# Sequence changes in a designed minibinder against the septation protein SpoVG

## Target and site

The target is a putative septation protein, SpoVG; proteins of this family are small bacterial regulators first studied in connection with spore formation. The binder is a minibinder of 87 residues. Structures and binding outcomes alike are computed here, the outcomes from interface scores on predicted models, and nothing has been measured. Whether any of these designs really binds is unknown.

Target sequence: MQITDVRIRKITSEGKMKAIVSVTFDNEFVVHDIKVIEGQNGLFIAMPSRKTPDGEFKDIAHPINTATREKIQSAILAEYEKVKNEEETKTETEE

Starting binder sequence: SSEDEDEAEQISIIAGMLGLSVQDLNKLLRNFENGKPTEEDMEKIAKMFENGEFDVVDKDSPAFRRLRRIYRRYRREFREYYRKYLQ

Computed backbone of the complex, before any changes:
């Protein structure tokens, strides 16, 4: 399973949630609404979740092993840093 | 509702912090509540509380209150775990 695109949909400067992200796998499947969170020990991701009819919360989509989680997180955080730097440059040079 | 969306976000943040799905977090919490935590369950909670990374979490949220209740209930076991396995 290959990560074929990472899109930073929104970057926020306030609070601990820093970005909302979409990830495409094998050019065939996309997961939306993955969040980048800033903790004291660095950035991590939170998968999209919802409340089910039984009252329990569940991830809508998630990795099922540590290696896959680390692969997805590393790809997202690399793209987040790249786009964050581009947004800072764009802000400094734009009107 | 917006309250449910806020709680979903808090639970997913806690799960992400622990490197777990929300489903696996729910299982971990149930294991503690049923008196049957695994060694991995103990390690994850011990590390979370040792690292003190609670400023990203609403301490009044139901998920965090549940975690705090579990930590208090098992404080002797966590103290023993820290002595044996963690610094």

The modelled site mixes greasy and charged ground. On the target's strands, Ile37 and Phe44 form one nonpolar patch and Phe57 another, with Lys51, Glu56, Lys58 and Asp59 supplying charge around them. Lys16, Gln40, Asn41 and His62 lie in loops, and Arg69 sits on a helix.

The starting binder meets this surface with three segments. Its first helix places Glu7, Ala8 and Ile11 against Phe57, Ile13 and Met17 against Phe44, and Asp4 in a salt bridge with Lys51. A loop carrying Gly19, Leu20 and Ser21 leads into the second helix, where Val22, Gln23, Asn26 and Arg30 face the stretch from Glu56 to Asp59. A later loop, with Glu53 and Val56, reaches Asn41, Lys16 and Ile37.

Each trial makes two swaps in the parent sequence, meaning the best design so far, and is compared with it.

## Trial 1: D4L and G16R

The swaps are D4L and G16R, both in the first helix. The predicted effect is strongly negative, and the parent sequence stays as it is. In the parent, Asp4 pairs its negative charge with the target's Lys51, while Gly16 lies lightly against Phe44, Ile45 and Arg69. With both swaps the model no longer settles on a dependable placement, so the new contacts cannot be read. Leucine cannot replace the charge pairing, and arginine brings bulk and positive charge near the target's own Arg69; either could contribute.

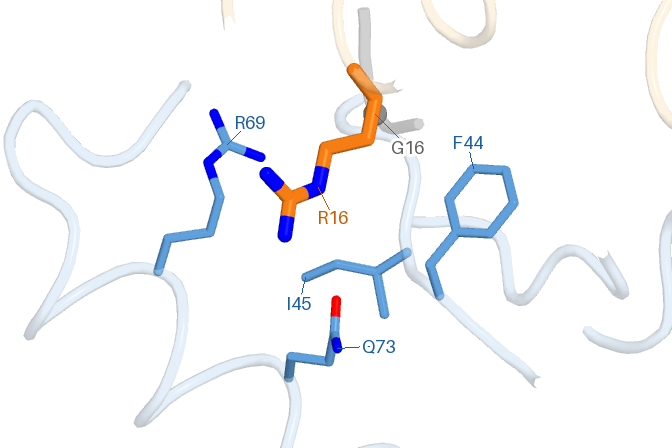
Close-up of G16R, with the old side chain in gray, the new one in orange, and target residues Phe44, Ile45, Arg69 and Gln73 in blue. Dashes in these pictures mark polar contacts in a single prediction; a bond that most other predictions lack is treated as absent in the text.

## Trial 2: G19M and V56A

This trial combines G19M, in the loop after the first helix, with V56A, in the later loop. The pair is a better predicted binder and becomes the new parent sequence. Gly19 offers only a backbone hydrogen bond to the target's Arg69; Met19 instead lays a side chain against Arg69 and Glu70. Val56 rests on Lys16 and Ile37, whereas Ala56 makes only light contact there and with Glu38, Gly39 and Phe44. The added methionine surface may help, but the swaps arrive together, so neither can claim the gain.

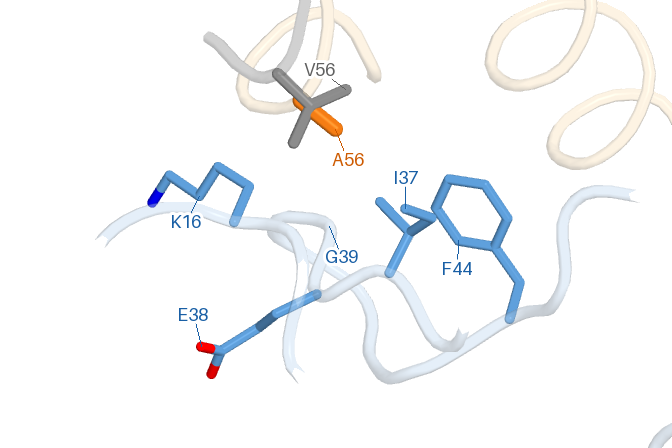
Close-up of V56A, with target residues Lys16, Ile37, Glu38, Gly39 and Phe44.

## Trial 3: M19S and G52F

Here M19S shortens the side chain just gained, and G52F adds an aromatic ring to the later loop. Predicted affinity decreases, and the parent sequence is kept. Ser19 grazes Arg69 and loses Glu70. Phe52 touches the target's Gln40 no more than Gly52 does, so its extra size buys no visible contact. The binder's Ser12 gains a hydrogen bond to Ser49, which evidently does not make up the difference. Serine's small side chain probably covers less of the target's helix than methionine does, though the effect of Phe52 cannot be separated out.

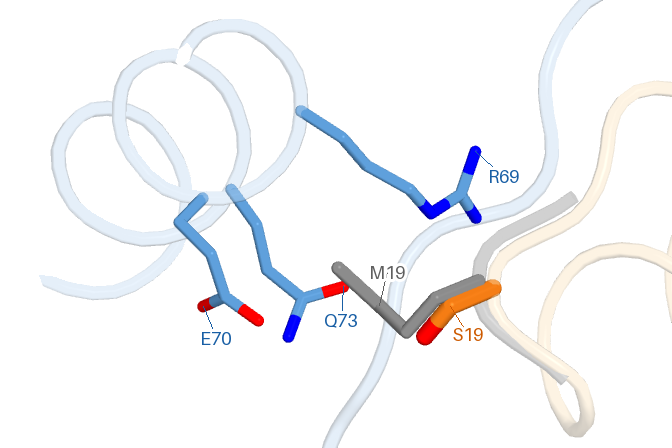
Close-up of M19S, with target residues Arg69, Glu70 and Gln73.

## Trial 4: L20F and V22L

L20F changes the connecting loop and V22L the start of the second helix. Together they are predicted to diminish binding by a wide margin, so the parent sequence stands. The backbone of Leu20 hydrogen-bonds to the target's Arg69; Phe20 merely brushes that residue. Leu22 keeps all the contacts of Val22, on Phe57, Lys58 and Asp59. Side-chain hydrogen bonds disappear elsewhere, from Ser12 to the backbone of Met47, from Asn26 to Glu56 and from Glu53 to Asn41. The larger ring at position 20 may shift the binder, but the pair is not separated.

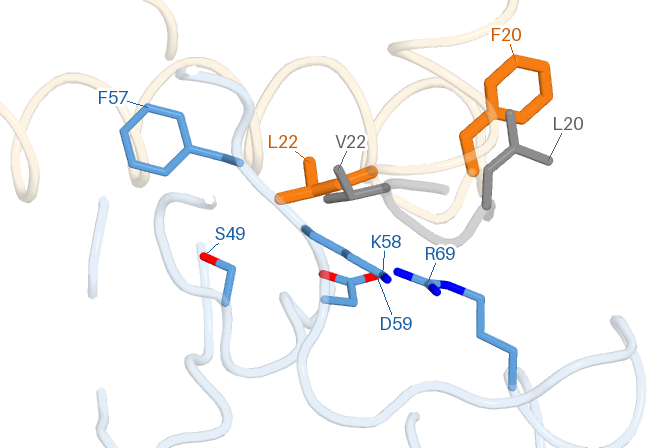
Close-up of V22L and L20F, with target residues Ser49, Phe57, Lys58, Asp59 and Arg69.

## Trial 5: D4N and A56L

D4N removes a charge from the first helix, while A56L enlarges the later loop's small residue. The result is a poorer predicted binder, and the parent sequence remains. Asn4 loses the salt bridge and only grazes Lys51 and Phe57. Leu56 actually gains contact, lying against Lys16, Gly39 and Phe44, yet Ser12 gives up its bond to the backbone of Met47. Asparagine is close to aspartate in size but neutral, so the lost charge is a likely part of the cost.

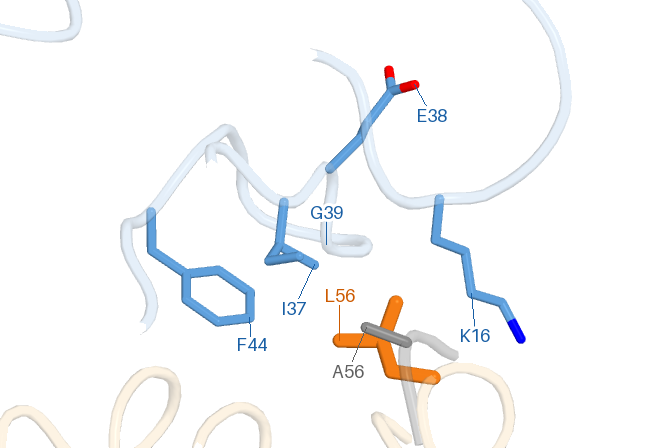
Close-up of A56L, with target residues Lys16, Ile37, Glu38, Gly39 and Phe44.

## Trial 6: S1G and M19G

S1G alters the binder's first residue, and M19G restores the glycine of the starting design. Predicted affinity is essentially unchanged, so neither swap is carried forward. Position 1 has no steady contact with the target before or after. Gly19 loses the methionine's packing on Arg69 and Glu70, while Asp55 newly rests on Gly39. Methionine at 19 therefore looks less than essential, which hints that V56A may have supplied much of the earlier gain; with S1G also present, that stays an inference.

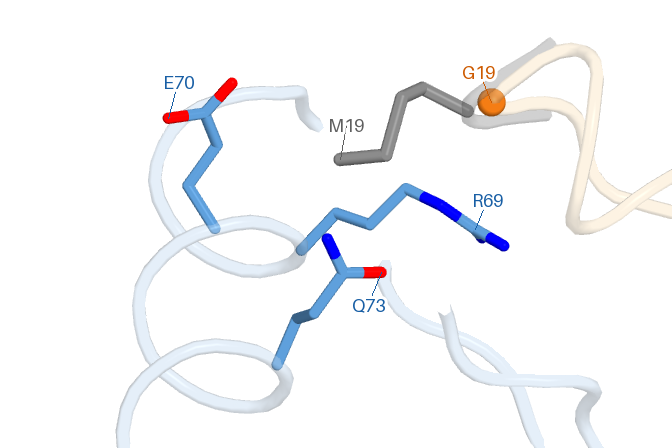
Close-up of M19G, with target residues Arg69, Glu70 and Gln73.

## Trial 7: G16A and L20A

G16A adds a single methyl group to the first helix, and L20A trims the connecting loop. The modelled interaction gets much weaker, and the parent sequence is retained. Gly16 sits lightly beside Phe44, Ile45 and Arg69, and Leu20 supplies a backbone hydrogen bond to Arg69. The variant has no trustworthy placement, so the fate of these contacts is unknown. Alanine has less nonpolar surface than leucine, which may weaken the loop's hold, but the extra methyl at 16 could matter as well.

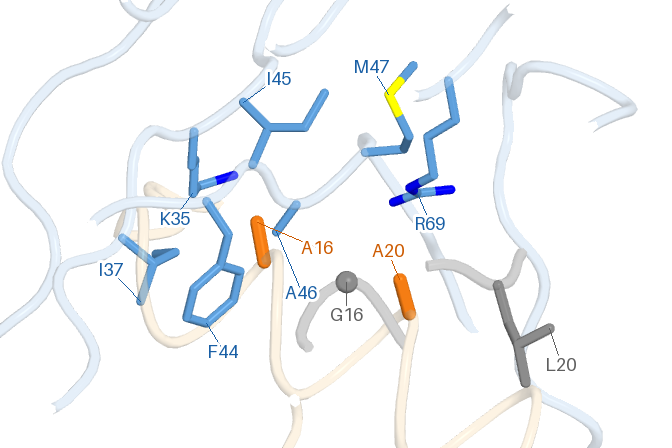
Close-up of G16A and L20A, the variant laid onto the earlier design's pose, with target residues Lys35, Ile37, Phe44, Ile45, Ala46, Met47 and Arg69.

## Trial 8: R30L and D55K

R30L takes a positive charge off the second helix, and D55K reverses a charge in the later loop. The predicted strength of binding holds level, and the parent sequence is unchanged. Arg30 forms a salt bridge with Glu56; Leu30 has no steady contact, and Asn26 loses its packing on Glu56. Asp55 pairs with Lys16 and rests on Gln40, whereas Lys55 pairs with Glu38 and lies against Lys16, Glu38, Gly39 and Gln40. The new charge pair plausibly offsets what is lost, since this part of the target offers both signs.

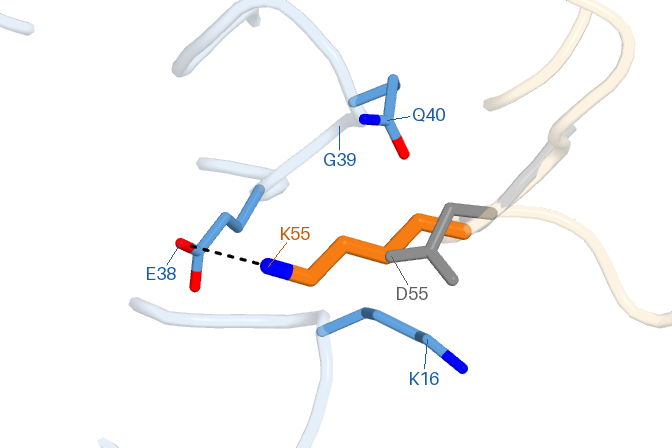
Close-up of D55K, with target residues Lys16, Glu38, Gly39 and Gln40.

## Trial 9: D4K and M19R

D4K reverses the charge at position 4, and M19R puts a long, positive side chain in the connecting loop. Predicted affinity decreases sharply, and the parent sequence stays. Arg19 looks productive by itself: it packs on Arg69, adds a backbone hydrogen bond there and forms a salt bridge with Glu70. Lys4, however, loses Lys51 and only skims Phe57. Leu20 loses its backbone bond to Arg69, and Asn26 lets go of Glu56, while Ser12 gains a bond to Ser49. Like charges at Lys4 and Lys51 probably disfavor the old arrangement.

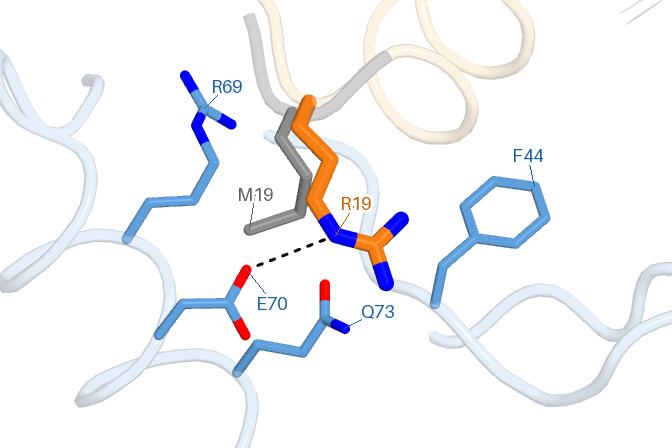
Close-up of M19R, with target residues Phe44, Arg69, Glu70 and Gln73.

## Trial 10: S12T and V22D

S12T is a conservative change in the first helix; V22D puts a charge at the start of the second. The pair is a far poorer predicted binder, and the parent sequence is kept. Ser12 hydrogen-bonds through its side chain to the backbone of Met47. Val22 packs on Phe57, Lys58 and Asp59 and makes a backbone hydrogen bond to Asp59. No reliable placement emerges for the variant. Aspartate trades a nonpolar side chain for a negative charge near the target's Asp59, a likely source of repulsion, although threonine's share is unknown.

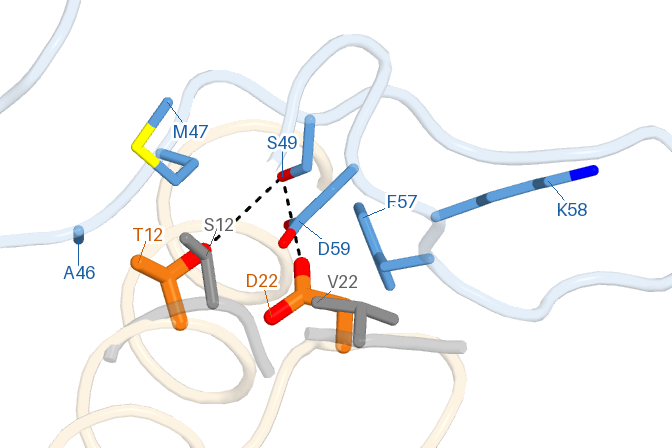
Close-up of V22D and S12T, with target residues Ala46, Met47, Ser49, Phe57, Lys58 and Asp59.

## Trial 11: I13F and A56Y

I13F places a ring in the first helix, and A56Y places another in the later loop. Both are bulky, and together they are predicted to diminish binding greatly; the parent sequence stands. Ile13 covers both Ile37 and Phe44, but Phe13 holds only Ile37. Tyr56 leaves the surroundings of Ala56 and rests on Gln40 instead. The bond from Ser12 to the backbone of Met47 also goes. Added size probably upsets the fit around Phe44, though the two rings cannot be judged apart.

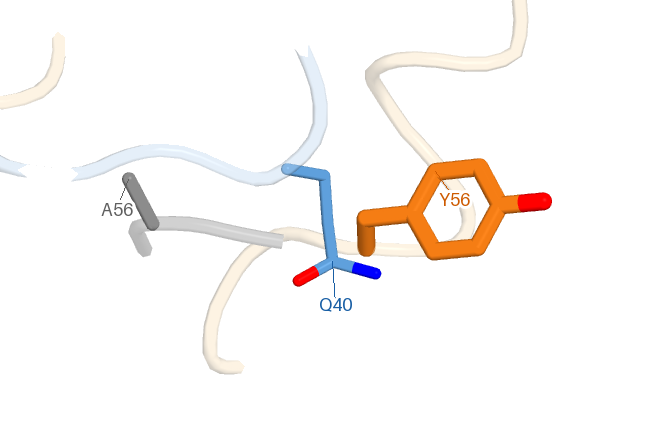
Close-up of A56Y, the old binder laid onto the new pose, with target residue Gln40.

## Trial 12: A8E and E53I

A8E adds a charged side chain in the first helix, and E53I removes one from the later loop. The predicted effect is strongly negative, leaving the parent sequence in place. Glu8 still hydrogen-bonds to Ser49 and packs on Ser49 and Phe57. Its neighbors fare worse: Ile11 loses Phe57, Ile13 loses Phe44, and Ser12 loses the backbone of Met47. Ile53 has no steady contact, so the bond from Glu53 to Asn41 vanishes, while Met19 gains packing on Gln73. Glutamate's greater bulk may push the helix away from its nonpolar contacts.

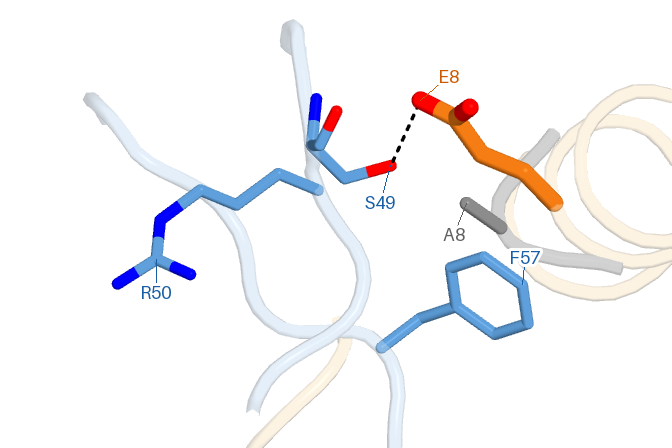
Close-up of A8E, with target residues Ser49, Arg50 and Phe57.

## Trial 13: D4Q and M19I

D4Q again neutralizes position 4, and M19I gives the connecting loop a branched nonpolar residue. The modelled interaction becomes far weaker, and the parent sequence holds. Gln4 still lies on Lys51 but without the salt bridge. Ile19 only brushes Arg69, losing Glu70. Gln23 no longer packs on Asp59, and Asn26 loses its bond to Glu56, while Ser12 gains one to Ser49. Since Gln4 keeps the packing, the missing charge is a plausible part of the penalty, alongside the poorer reach of isoleucine.

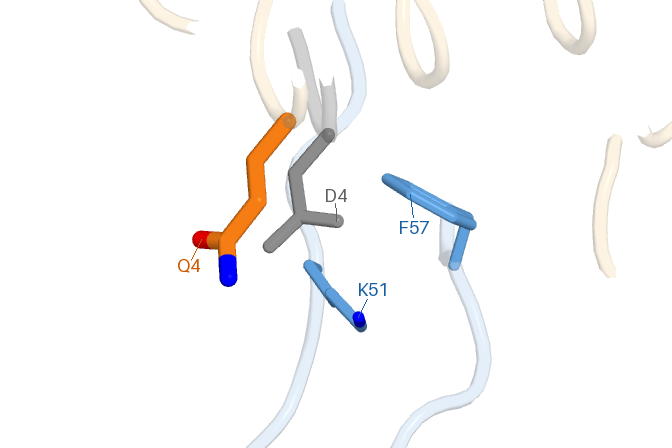
Close-up of D4Q, with target residues Lys51 and Phe57.

## Trial 14: Q23Y and A56Q

Q23Y changes the second helix, and A56Q lengthens the later loop's small side chain. This is a poorer predicted binder, so the parent sequence is unchanged. Gln23 packs on Lys58 and Asp59, and its side chain hydrogen-bonds to the backbone of Asp59. Tyr23 keeps only a hydrogen bond from its own backbone to Asp59. Gln56 makes light contact with Lys16, Glu38, Gly39 and Gln40, no firmer than alanine's. Val22 leaves Lys58 and Asn26 leaves Glu56, although Ser12 gains Ser49. The ring at 23 probably fits this polar edge less well than glutamine.

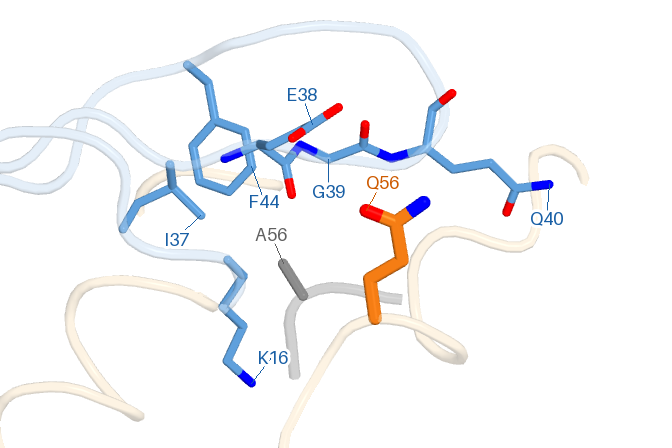
Close-up of A56Q, with target residues Lys16, Ile37, Glu38, Gly39, Gln40 and Phe44.

## Trial 15: D4Y and Q23W

D4Y and Q23W introduce aromatic residues at two polar positions. Predicted affinity falls heavily, and the parent sequence remains. Tyr4 packs on Lys51 but cannot form the salt bridge. Trp23 makes a backbone hydrogen bond to Asp59, yet loses the packing and side-chain bond of Gln23. Asn26 again loses its contacts with Glu56, while Ser12 gains a bond to Ser49. Large rings seem a poor exchange for charge and polarity here, with the two losses inseparable.

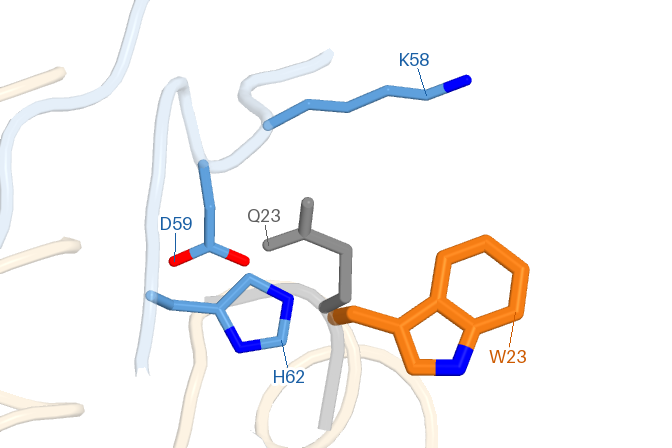
Close-up of Q23W, with target residues Lys58, Asp59 and His62.

## Trial 16: E7T and Q23L

E7T shortens a first-helix residue, and Q23L makes the second-helix position nonpolar. The two are predicted to weaken binding severely, and the parent sequence stays. Glu7 rests on Phe57, and Gln23 holds Lys58 and Asp59 as described above. The variant's placement is too uncertain to show what replaces these contacts. Leucine cannot make glutamine's side-chain hydrogen bond, which may matter, but threonine also offers less surface to Phe57.

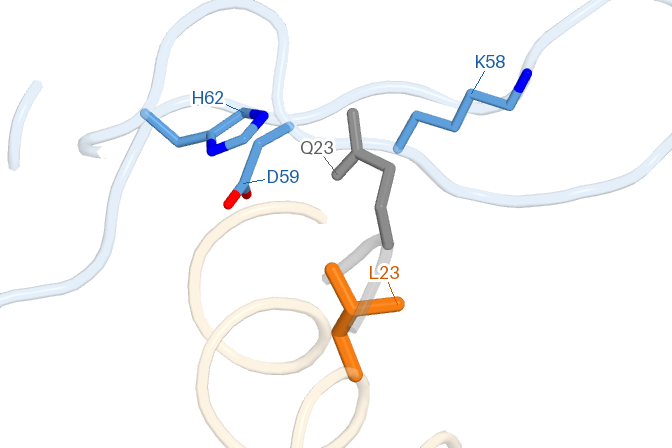
Close-up of Q23L, the variant laid onto the earlier design's pose, with target residues Lys58, Asp59 and His62.

## Trial 17: S21Y and G52H

S21Y enlarges the connecting loop, and G52H does the same in the later one. The pair is a much poorer predicted binder, and the parent sequence is retained. Ser21 packs on His62, while Gly52 just touches Gln40. Neither replacement can be placed with confidence. Tyrosine is far larger than serine and may not fit the close approach to His62, but histidine at 52 could be equally to blame.

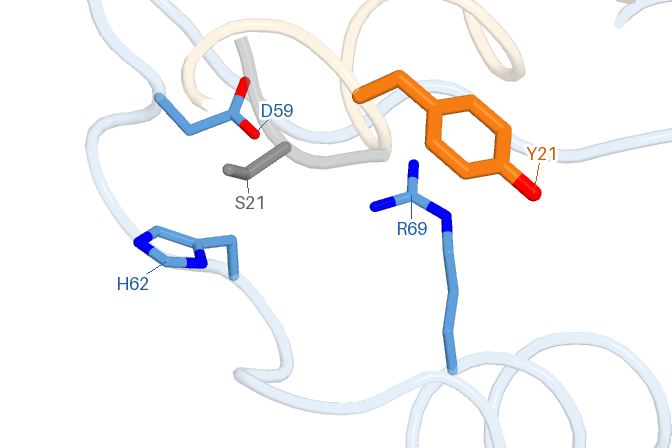
Close-up of S21Y, the variant laid onto the earlier design's pose, with target residues Asp59, His62 and Arg69.

## Trial 18: S21D and Q23M

S21D adds a negative charge to the connecting loop, and Q23M replaces glutamine with a nonpolar side chain. Predicted binding weakens, and the parent sequence is kept. Asp21 still packs on His62 but lies close to Asp59, which has the same charge. Met23 only skims Lys58 and Asp59, and Asn26 loses its packing on Glu56. New hydrogen bonds, from Ser12 to Ser49 and from the backbone of Met19 to Arg69, do not compensate. Repulsion between the two aspartates is a reasonable partial explanation.

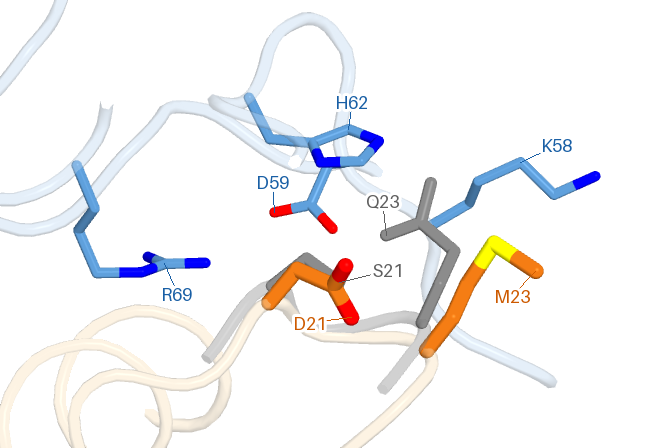
Close-up of S21D and Q23M, with target residues Lys58, Asp59, His62 and Arg69.

## Trial 19: D6E and M17A

D6E lengthens an acidic side chain, and M17A shortens a nonpolar one, both in the first helix. They are predicted to boost binding, and the pair becomes the new parent sequence. Position 6 has no steady target contact in either form. Ala17 still packs on Phe44 despite its smaller size, and Asp55 gains packing on Gly39. These contacts do not really explain the gain, and the swaps are not separated. A smaller residue may simply sit more comfortably against Phe44.

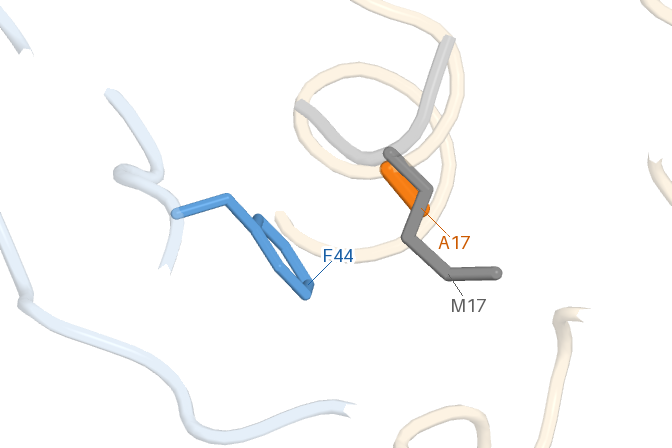
Close-up of M17A, with target residue Phe44.

## The final design

The last parent sequence is the best design overall, and a far better predicted binder than the start. It carries G19M, V56A, D6E and M17A.

Final binder sequence: SSEDEEEAEQISIIAGALMLSVQDLNKLLRNFENGKPTEEDMEKIAKMFENGEFDAVDKDSPAFRRLRRIYRRYRREFREYYRKYLQ

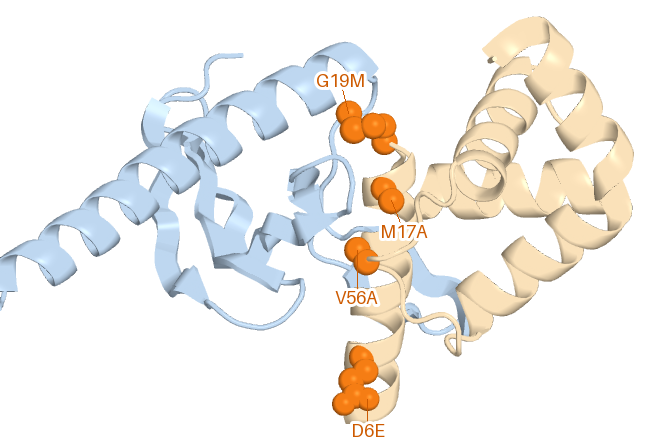
The whole final complex, with the target in pale blue, the binder in pale orange, and the side chains that differ from the start as orange spheres.

## What this target wants from a binder

The predictions favor a first helix that sets nonpolar side chains against Phe57, Ile37 and Phe44. Ile11 and Ile13 do this in the final model, with small alanines at 8 and 17. Bulk or charge among them is best avoided, as A8E and I13F both sit in much weaker pairs. Gly16 also appears best left alone.

At position 4, the predictions favor aspartate opposite Lys51. Neutral, aromatic and positive replacements all appear in losing pairs, though never alone. On the second helix they favor Val22 against Phe57 and a polar Gln23 beside Lys58 and Asp59; every replacement tried at 23 belongs to a weaker pair. Extra negative charge near Asp59 is a risk.

In the connecting loop, Leu20 and a small Ser21 are favored. Met19 adds contact with Arg69 and Glu70, but glycine there does about as well. In the later loop, alanine at 56 looks preferable to larger side chains, while position 55 seems to tolerate either charge, because Lys16 and Glu38 can each supply a partner. Throughout, more contact does not guarantee a better prediction, and since swaps always come in pairs, each of these lessons is a lead to test singly.